# Minibinder variants against Enhancer of rudimentary homolog

The target was Enhancer of rudimentary homolog from Mesangiospermae.

Target sequence: MAGRHTIILMQPSQNRATRTFMDFNSVNHALDGRLLYGMTGICGLYERKIRDINPMARDLTYDINDLYNFIDGLTDISALVFDRSLHAFLPYDRRWIKQEMFQHLKRLAQQ

Starting binder sequence: SSEAEQKVLAELAKDFKQMSLEDLEADMKEVKGRIKNKEKDPQTDEFKSAKKFFEGVYDALLKAYEKKAQ

The predicted pose of the binder on its target:
């Protein structure tokens, strides 16, 4: 259960040319900000955006509401997560992604 | 490979029918890049399934592109 391959389908703006497909070895990697093999998850994309807006920022601090606003600002976002018992990817929507992000930040806060 | 995956691909195909040729071409390029990167990954069941899914997405994009280009 540790890692389930995760595909993120994301469209940041109304322009469909901004649509991208990302994939990760686990749900946690798809959510977090770690740069692994040249890829970063949703937290990392948000951190990149706020650093672009304010490049002089020394420390990046944000809470779950900041991330919810970021996710809600995307024209479209969904996930496909591999289910080992079904041997197939199952789809999950924006609401599920926000729920998983809350649990992700909660786990990080408990470290 | 499952009924659930086929349902996802079918829903994507509906979306692809509404896209411009330019947007379809951009998605095809990106998805093809993902498939190529998957050829370098370990060949576990999960990675093989992911590659197969992206191949399905590419096929759906190509079909929409060819139909719209007629």
């Amino acid at each position: 259960m540790a890692g389930r391959h995760t595909i993120i389908l994301m469209q940041p703006s109304q322009n469909r040319a901004t649509r991208t497909f990302m994939d990760f070895n686990s749900v946690n990697h798809a959510l977090d900000g770690r740069l692994l093999y040249g890829m970063t998850g949703i937290c990392g994309l948000y951190e990149r955006k706020i650093r672009d807006i304010n490049p002089m920022a020394r420390d990046l601090t944000y809470d779950i509401n900041d991330l919810y606003n970021f996710i809600d600002g995307l024209t479209d976002i969904s996930a496909l997560v591999f289910d080992r018992s079904l041997h197939a990817f199952l789809p999950y929507d924006r609401r599920w992604i926000k729920q998983e992000m809350f649990q992700h930040l909660k786990r990080l806060a408990q470290q | 490979s499952s009924e659930a995956e086929q349902k996802v691909l079918a829903e994507l195909a509906k979306d692809f029918k509404q896209m411009s040729l330019e947007d379809l071409e951009a998605d095809m390029k990106e998805v093809k890049g993902r498939i190529k990167n998957k050829e370098k990954d370990p060949q576990t069941d999960e990675f093989k399934s992911a590659k197969k899914f992206f191949e399905g997405v590419y096929d759906a994009l190509l079909k929409a592109y060819e139909k719209k280009a007629q």

All structures and outcomes here were computed, not measured, and real binding may differ.

1. The first design carried Asp45Glu in binder helix 3, where the aspartate had rested against target His87. It outperformed the start in silico and became the working design. The glutamate kept that contact, added a hydrogen bond to the histidine and reached target Phe82, probably because its extra methylene carried the same charge farther.

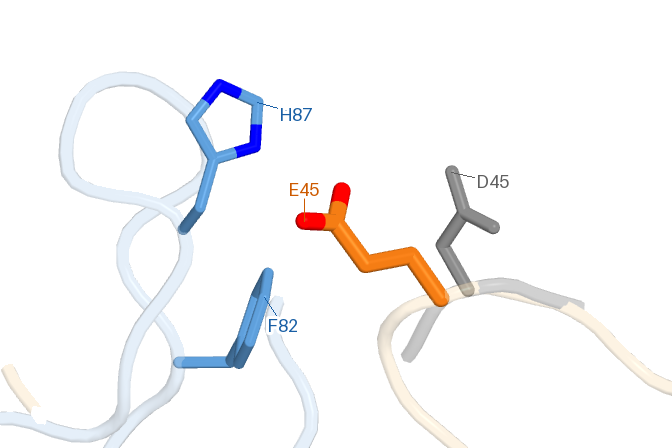
Asp45Glu is shown with target Phe82 and His87, with the old side chain gray, the new one orange and target residues blue. Each close-up shows one of several predicted models, with close polar atoms joined by dashes; the description keeps to bonds found in a majority of the models.

2. Leu12Tyr replaced a helix 1 leucine that touched target Phe21. Predicted affinity was about the same, and the working design kept leucine. Tyrosine met the same ring, while elsewhere the binder gained contact with target Leu9 and lost it with Arg16 and Ala17. Either side chain appeared adequate beside the phenylalanine.

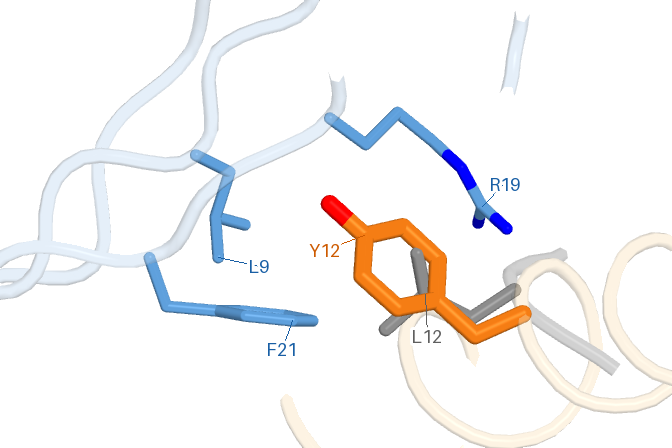
Leu12Tyr is shown with target Leu9, Arg19 and Phe21.

3. Gln18Asp changed a helix 1 residue that only grazed target Arg16. The substitution was predicted to be harmless but brought no gain and was not kept. The shorter aspartate made no lasting contact with the target, suggesting that its charge lay too far from the arginine to matter.

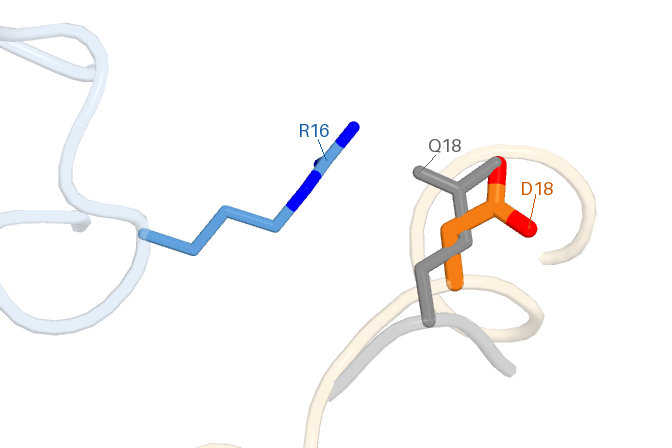
Gln18Asp is shown with target Arg16.

4. Glu46Phe put an aromatic ring in helix 3, where glutamate had lain against target His5 and Phe82 and formed a salt bridge with Arg84. This design was a far poorer predicted binder and was set aside. It could not be placed reliably on the target, so its contacts were unknown, but losing the charge pair was a plausible cause.

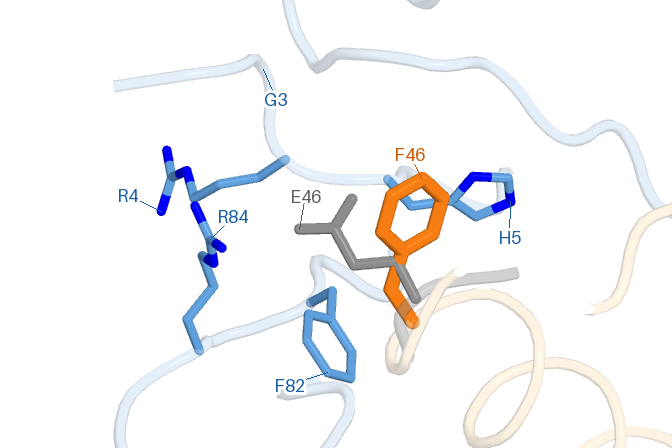
Glu46Phe is shown with target His5, Phe82, Arg84 and nearby residues.

5. Glu5Asp shortened a helix 1 side chain that touched target Phe89 and hydrogen-bonded to its backbone. Predicted affinity was lower, so glutamate stayed. The modelled complex was too uncertain to interpret, though aspartate may have lacked the reach for that backbone bond.

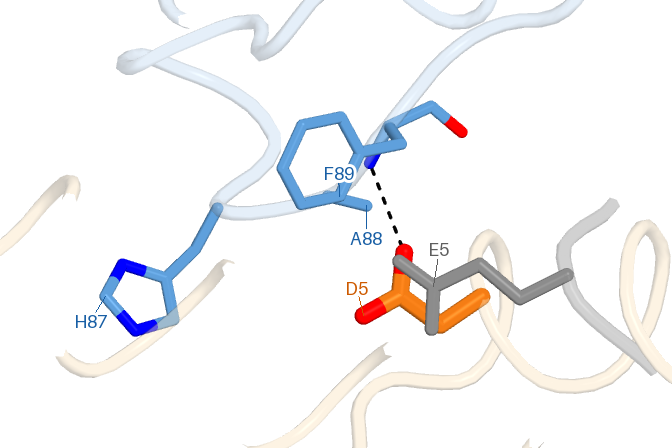
Glu5Asp is shown with target His87, Ala88 and Phe89.

6. Glu46Arg reversed the charge of the glutamate that paired with target Arg84 beside His5 and Phe82. The design underperformed in silico and was dropped. No dependable binding arrangement emerged. As with phenylalanine, the missing carboxylate was a likely cost, and a positive side chain might also have repelled the target arginine.

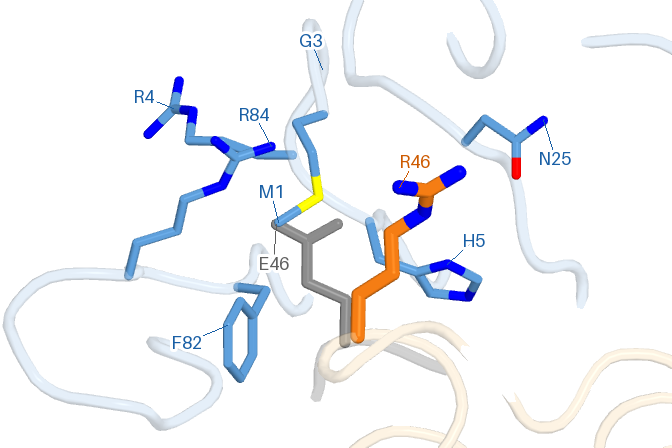
Glu46Arg is shown with target residues including Arg4, His5, Phe82 and Arg84.

7. Phe53Ser exchanged a helix 3 ring, seated against target Ile7 and Leu80, for a small polar group. It was predicted to be very harmful, and phenylalanine was retained. The binder's position became uncertain, but serine presumably could not cover these two hydrophobic strand residues as the ring had.

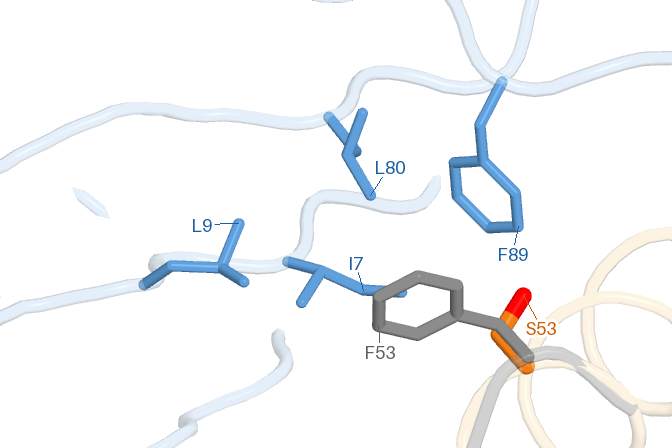
Phe53Ser is shown laid onto the earlier design's pose, with target Ile7, Leu9, Leu80 and Phe89.

8. Glu30Gln neutralized a helix 2 residue that hydrogen-bonded to target Thr20. Predicted affinity was much higher, and this became the working design. Glutamine bonded to the backbone of target Arg19 and Phe21 and lay against Thr20 and Phe21. That phenylalanine also gained contact with binder Asp27 while losing it with binder Arg34 and Phe54. An amide can donate as well as accept hydrogen bonds, which probably suited the exposed backbone better than a carboxylate that could only accept.

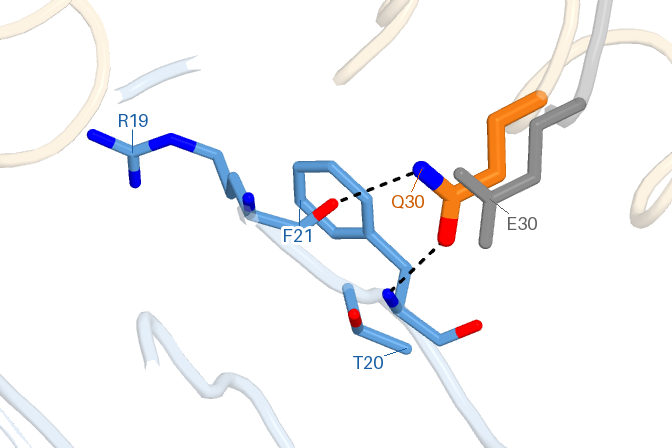
Glu30Gln is shown with target Arg19, Thr20 and Phe21.

9. Val31Trp enlarged the neighbouring helix 2 residue, which touched target Phe21. The design underperformed badly in silico, so valine remained. Tryptophan still met the ring, but binder Met19, Asp23 and Asp27 lost contacts with target Arg16, Ala17 and Phe21, respectively. Binder Ser2 and Leu12 gained contacts, suggesting that the bulky indole had shifted the binder into a less favorable fit.

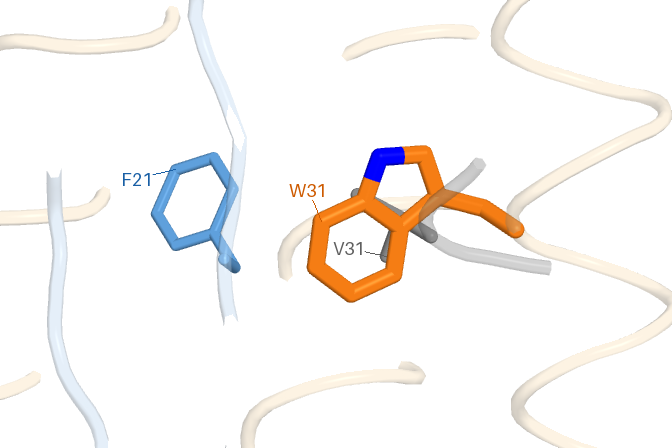
Val31Trp is shown with target Phe21.

10. Phe47Ile replaced a helix 3 ring that leaned on target His5. The result was a better predicted binder and was carried forward as the working design. Isoleucine only brushed the histidine and nothing was gained elsewhere, so the contacts did not explain the improvement.

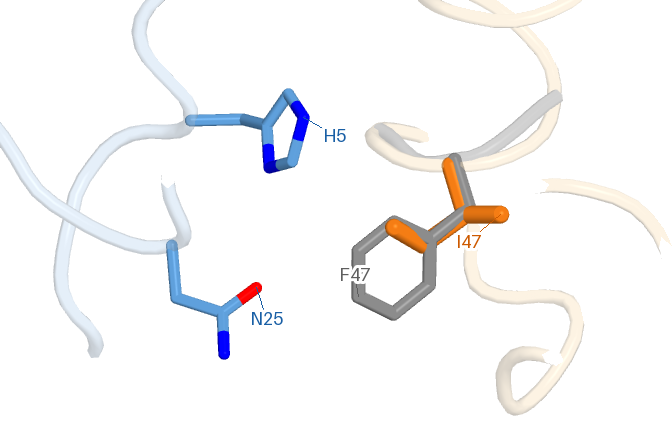
Phe47Ile is shown with target His5 and Asn25.

11. Asp15Glu lengthened a helix 1 residue that formed salt bridges with target Arg16 and Arg19. Predicted affinity was essentially unchanged, and aspartate stayed. Glutamate paired only with target Arg19 and came near the like charge of target Asp76. Neither change carried an evident cost, perhaps because these charges were partly screened by water.

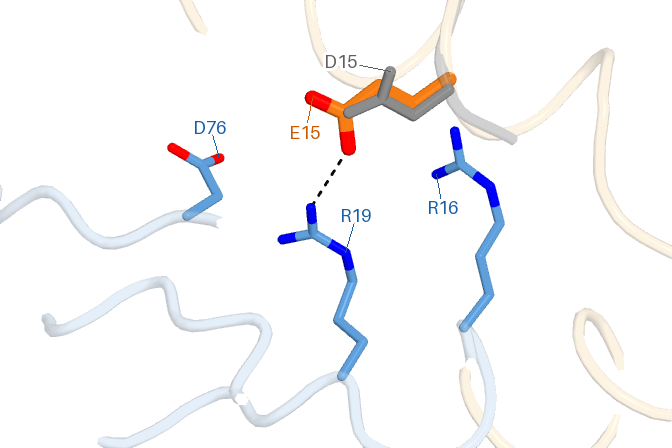
Asp15Glu is shown with target Arg16, Arg19 and Asp76.

12. Glu45Ala trimmed the helix 3 glutamate that touched target Phe82 and hydrogen-bonded to His87. The substitution was predicted to be harmful and was not adopted. Alanine scarcely reached either residue and offered no side-chain hydrogen bond. Together with the aspartate comparison, this suggested that the position needed length and a polar tip.

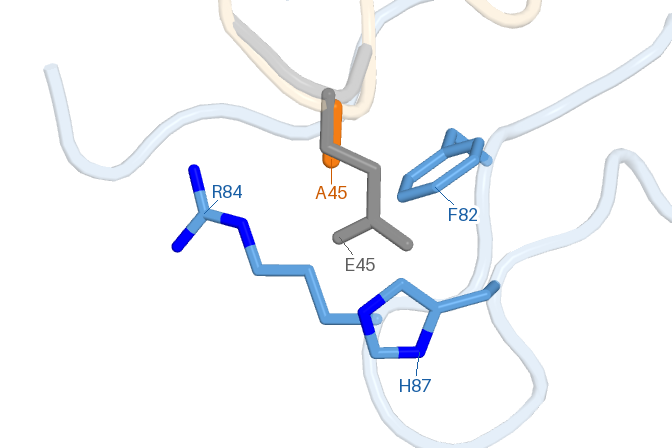
Glu45Ala is shown with target Phe82, Arg84 and His87.

13. Ser49Gln extended a helix 3 residue lying against target Phe82 and Phe89. The design ran level with the working design in silico, and serine was kept. Glutamine touched the same two rings, so there seemed to be room for a longer polar side chain but no new partner for it.

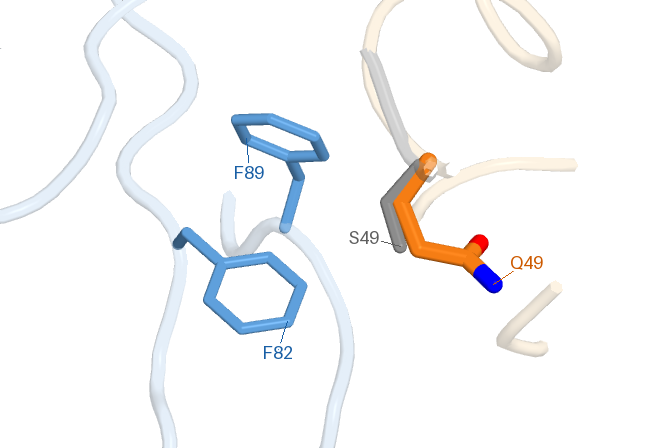
Ser49Gln is shown with target Phe82 and Phe89.

14. Glu46Lys placed an amine where glutamate had contacted target His5 and Phe82 and paired with Arg84. Predicted affinity was much lower, and the working design stood. Lysine kept the first two contacts and hydrogen-bonded to the backbone of target Gly3, but the salt bridge was gone, and binder Lys38 no longer lay against target Asp23. All three replacements at position 46 had removed the negative charge, making that the likeliest shared cause.

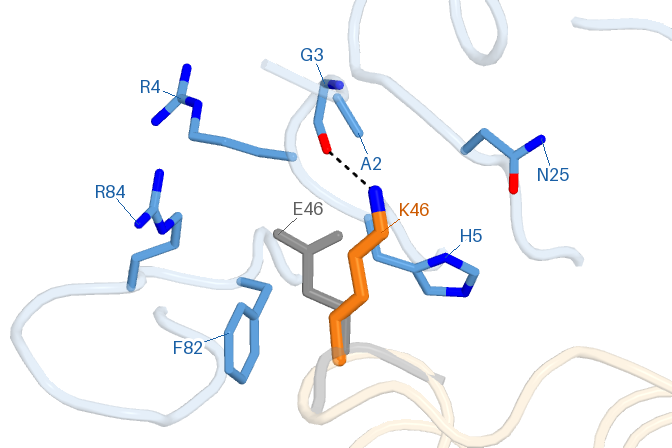
Glu46Lys is shown with target residues including Gly3, His5, Phe82 and Arg84.

15. Ala50Ser added a hydroxyl to a helix 3 alanine that sat against target Phe89. This gave a far poorer predicted binder, which was discarded. Serine kept the contact, but among other shifts, binder Gln30 lost its bond to the backbone of target Arg19, and binder Lys38 lost its packing against target Asp23. The hydroxyl may have been costly to bury beside the ring.

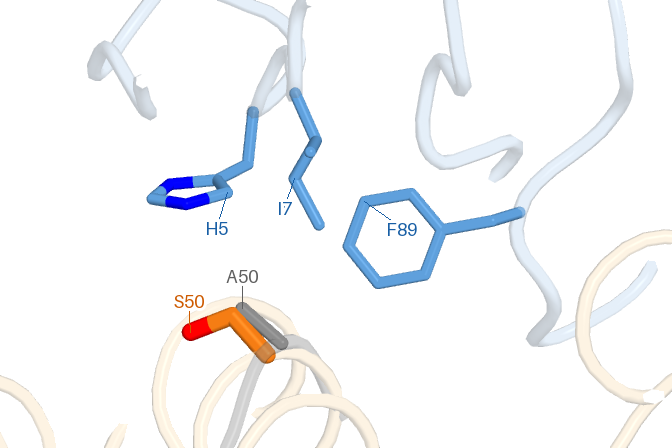
Ala50Ser is shown with target His5, Ile7 and Phe89.

16. Ala50Leu put a larger hydrophobic group at the same site beside target Phe89. It underperformed by a wide margin in silico, and alanine stayed. Leucine additionally reached target His5, Ile7 and Asp23, yet binder Gln30 and Lys38 suffered the same losses as with serine, and binder Val57 left target Phe21. Since both polar and nonpolar replacements disturbed helix 2 contacts, the site probably had little room for more than a methyl group.

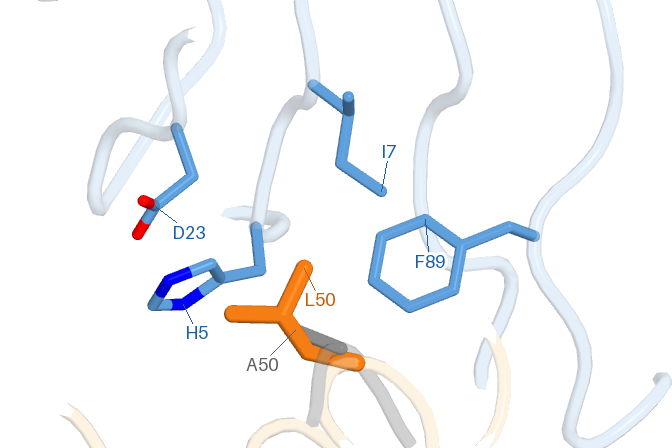
Ala50Leu is shown with target His5, Ile7, Asp23 and Phe89.

The best overall was design 10, which combined Glu30Gln, Asp45Glu and Phe47Ile. It was a far better predicted binder than the start, and its interface was modelled with confidence.

Final binder sequence: SSEAEQKVLAELAKDFKQMSLEDLEADMKQVKGRIKNKEKDPQTEEIKSAKKFFEGVYDALLKAYEKKAQ

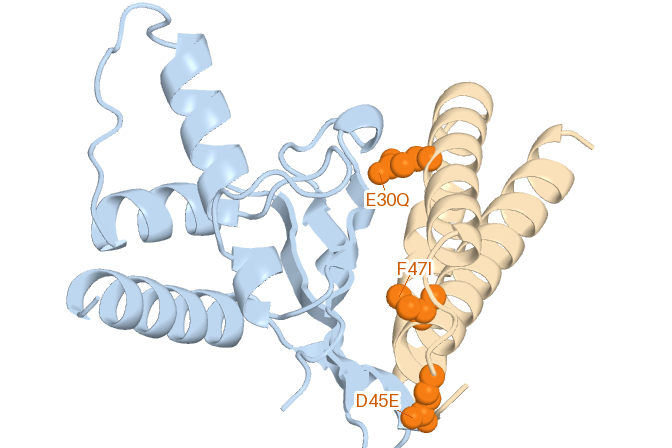
The whole final complex is shown with the target pale blue, the binder pale orange and the side chains that differ from the start as orange spheres.

The predictions favored a binder that covered the hydrophobic face of the target's strands and placed well-matched polar groups around it. In binder helix 3, that meant a large hydrophobic Phe53 against target Ile7 and Leu80, a small Ala50 against target Phe89, an acidic Glu46 for target Arg84, and a Glu45 long enough to bond to target His87. Isoleucine was preferred to phenylalanine at binder position 47, for unclear reasons. In helix 2, they favored the Gln30 amide along the backbone of target Arg19 and Phe21, with a compact Val31 beside it. In helix 1, they favored the reach of Glu5 to the backbone of target Phe89.

Binder positions 12, 15, 18 and 49 each tolerated the one alternative tried. The predictions argued against removing the negative charge at binder position 46, shortening the glutamates at 5 or 45, making 53 small and polar, or adding bulk at 31 or 50, even when the larger residue touched more of the target.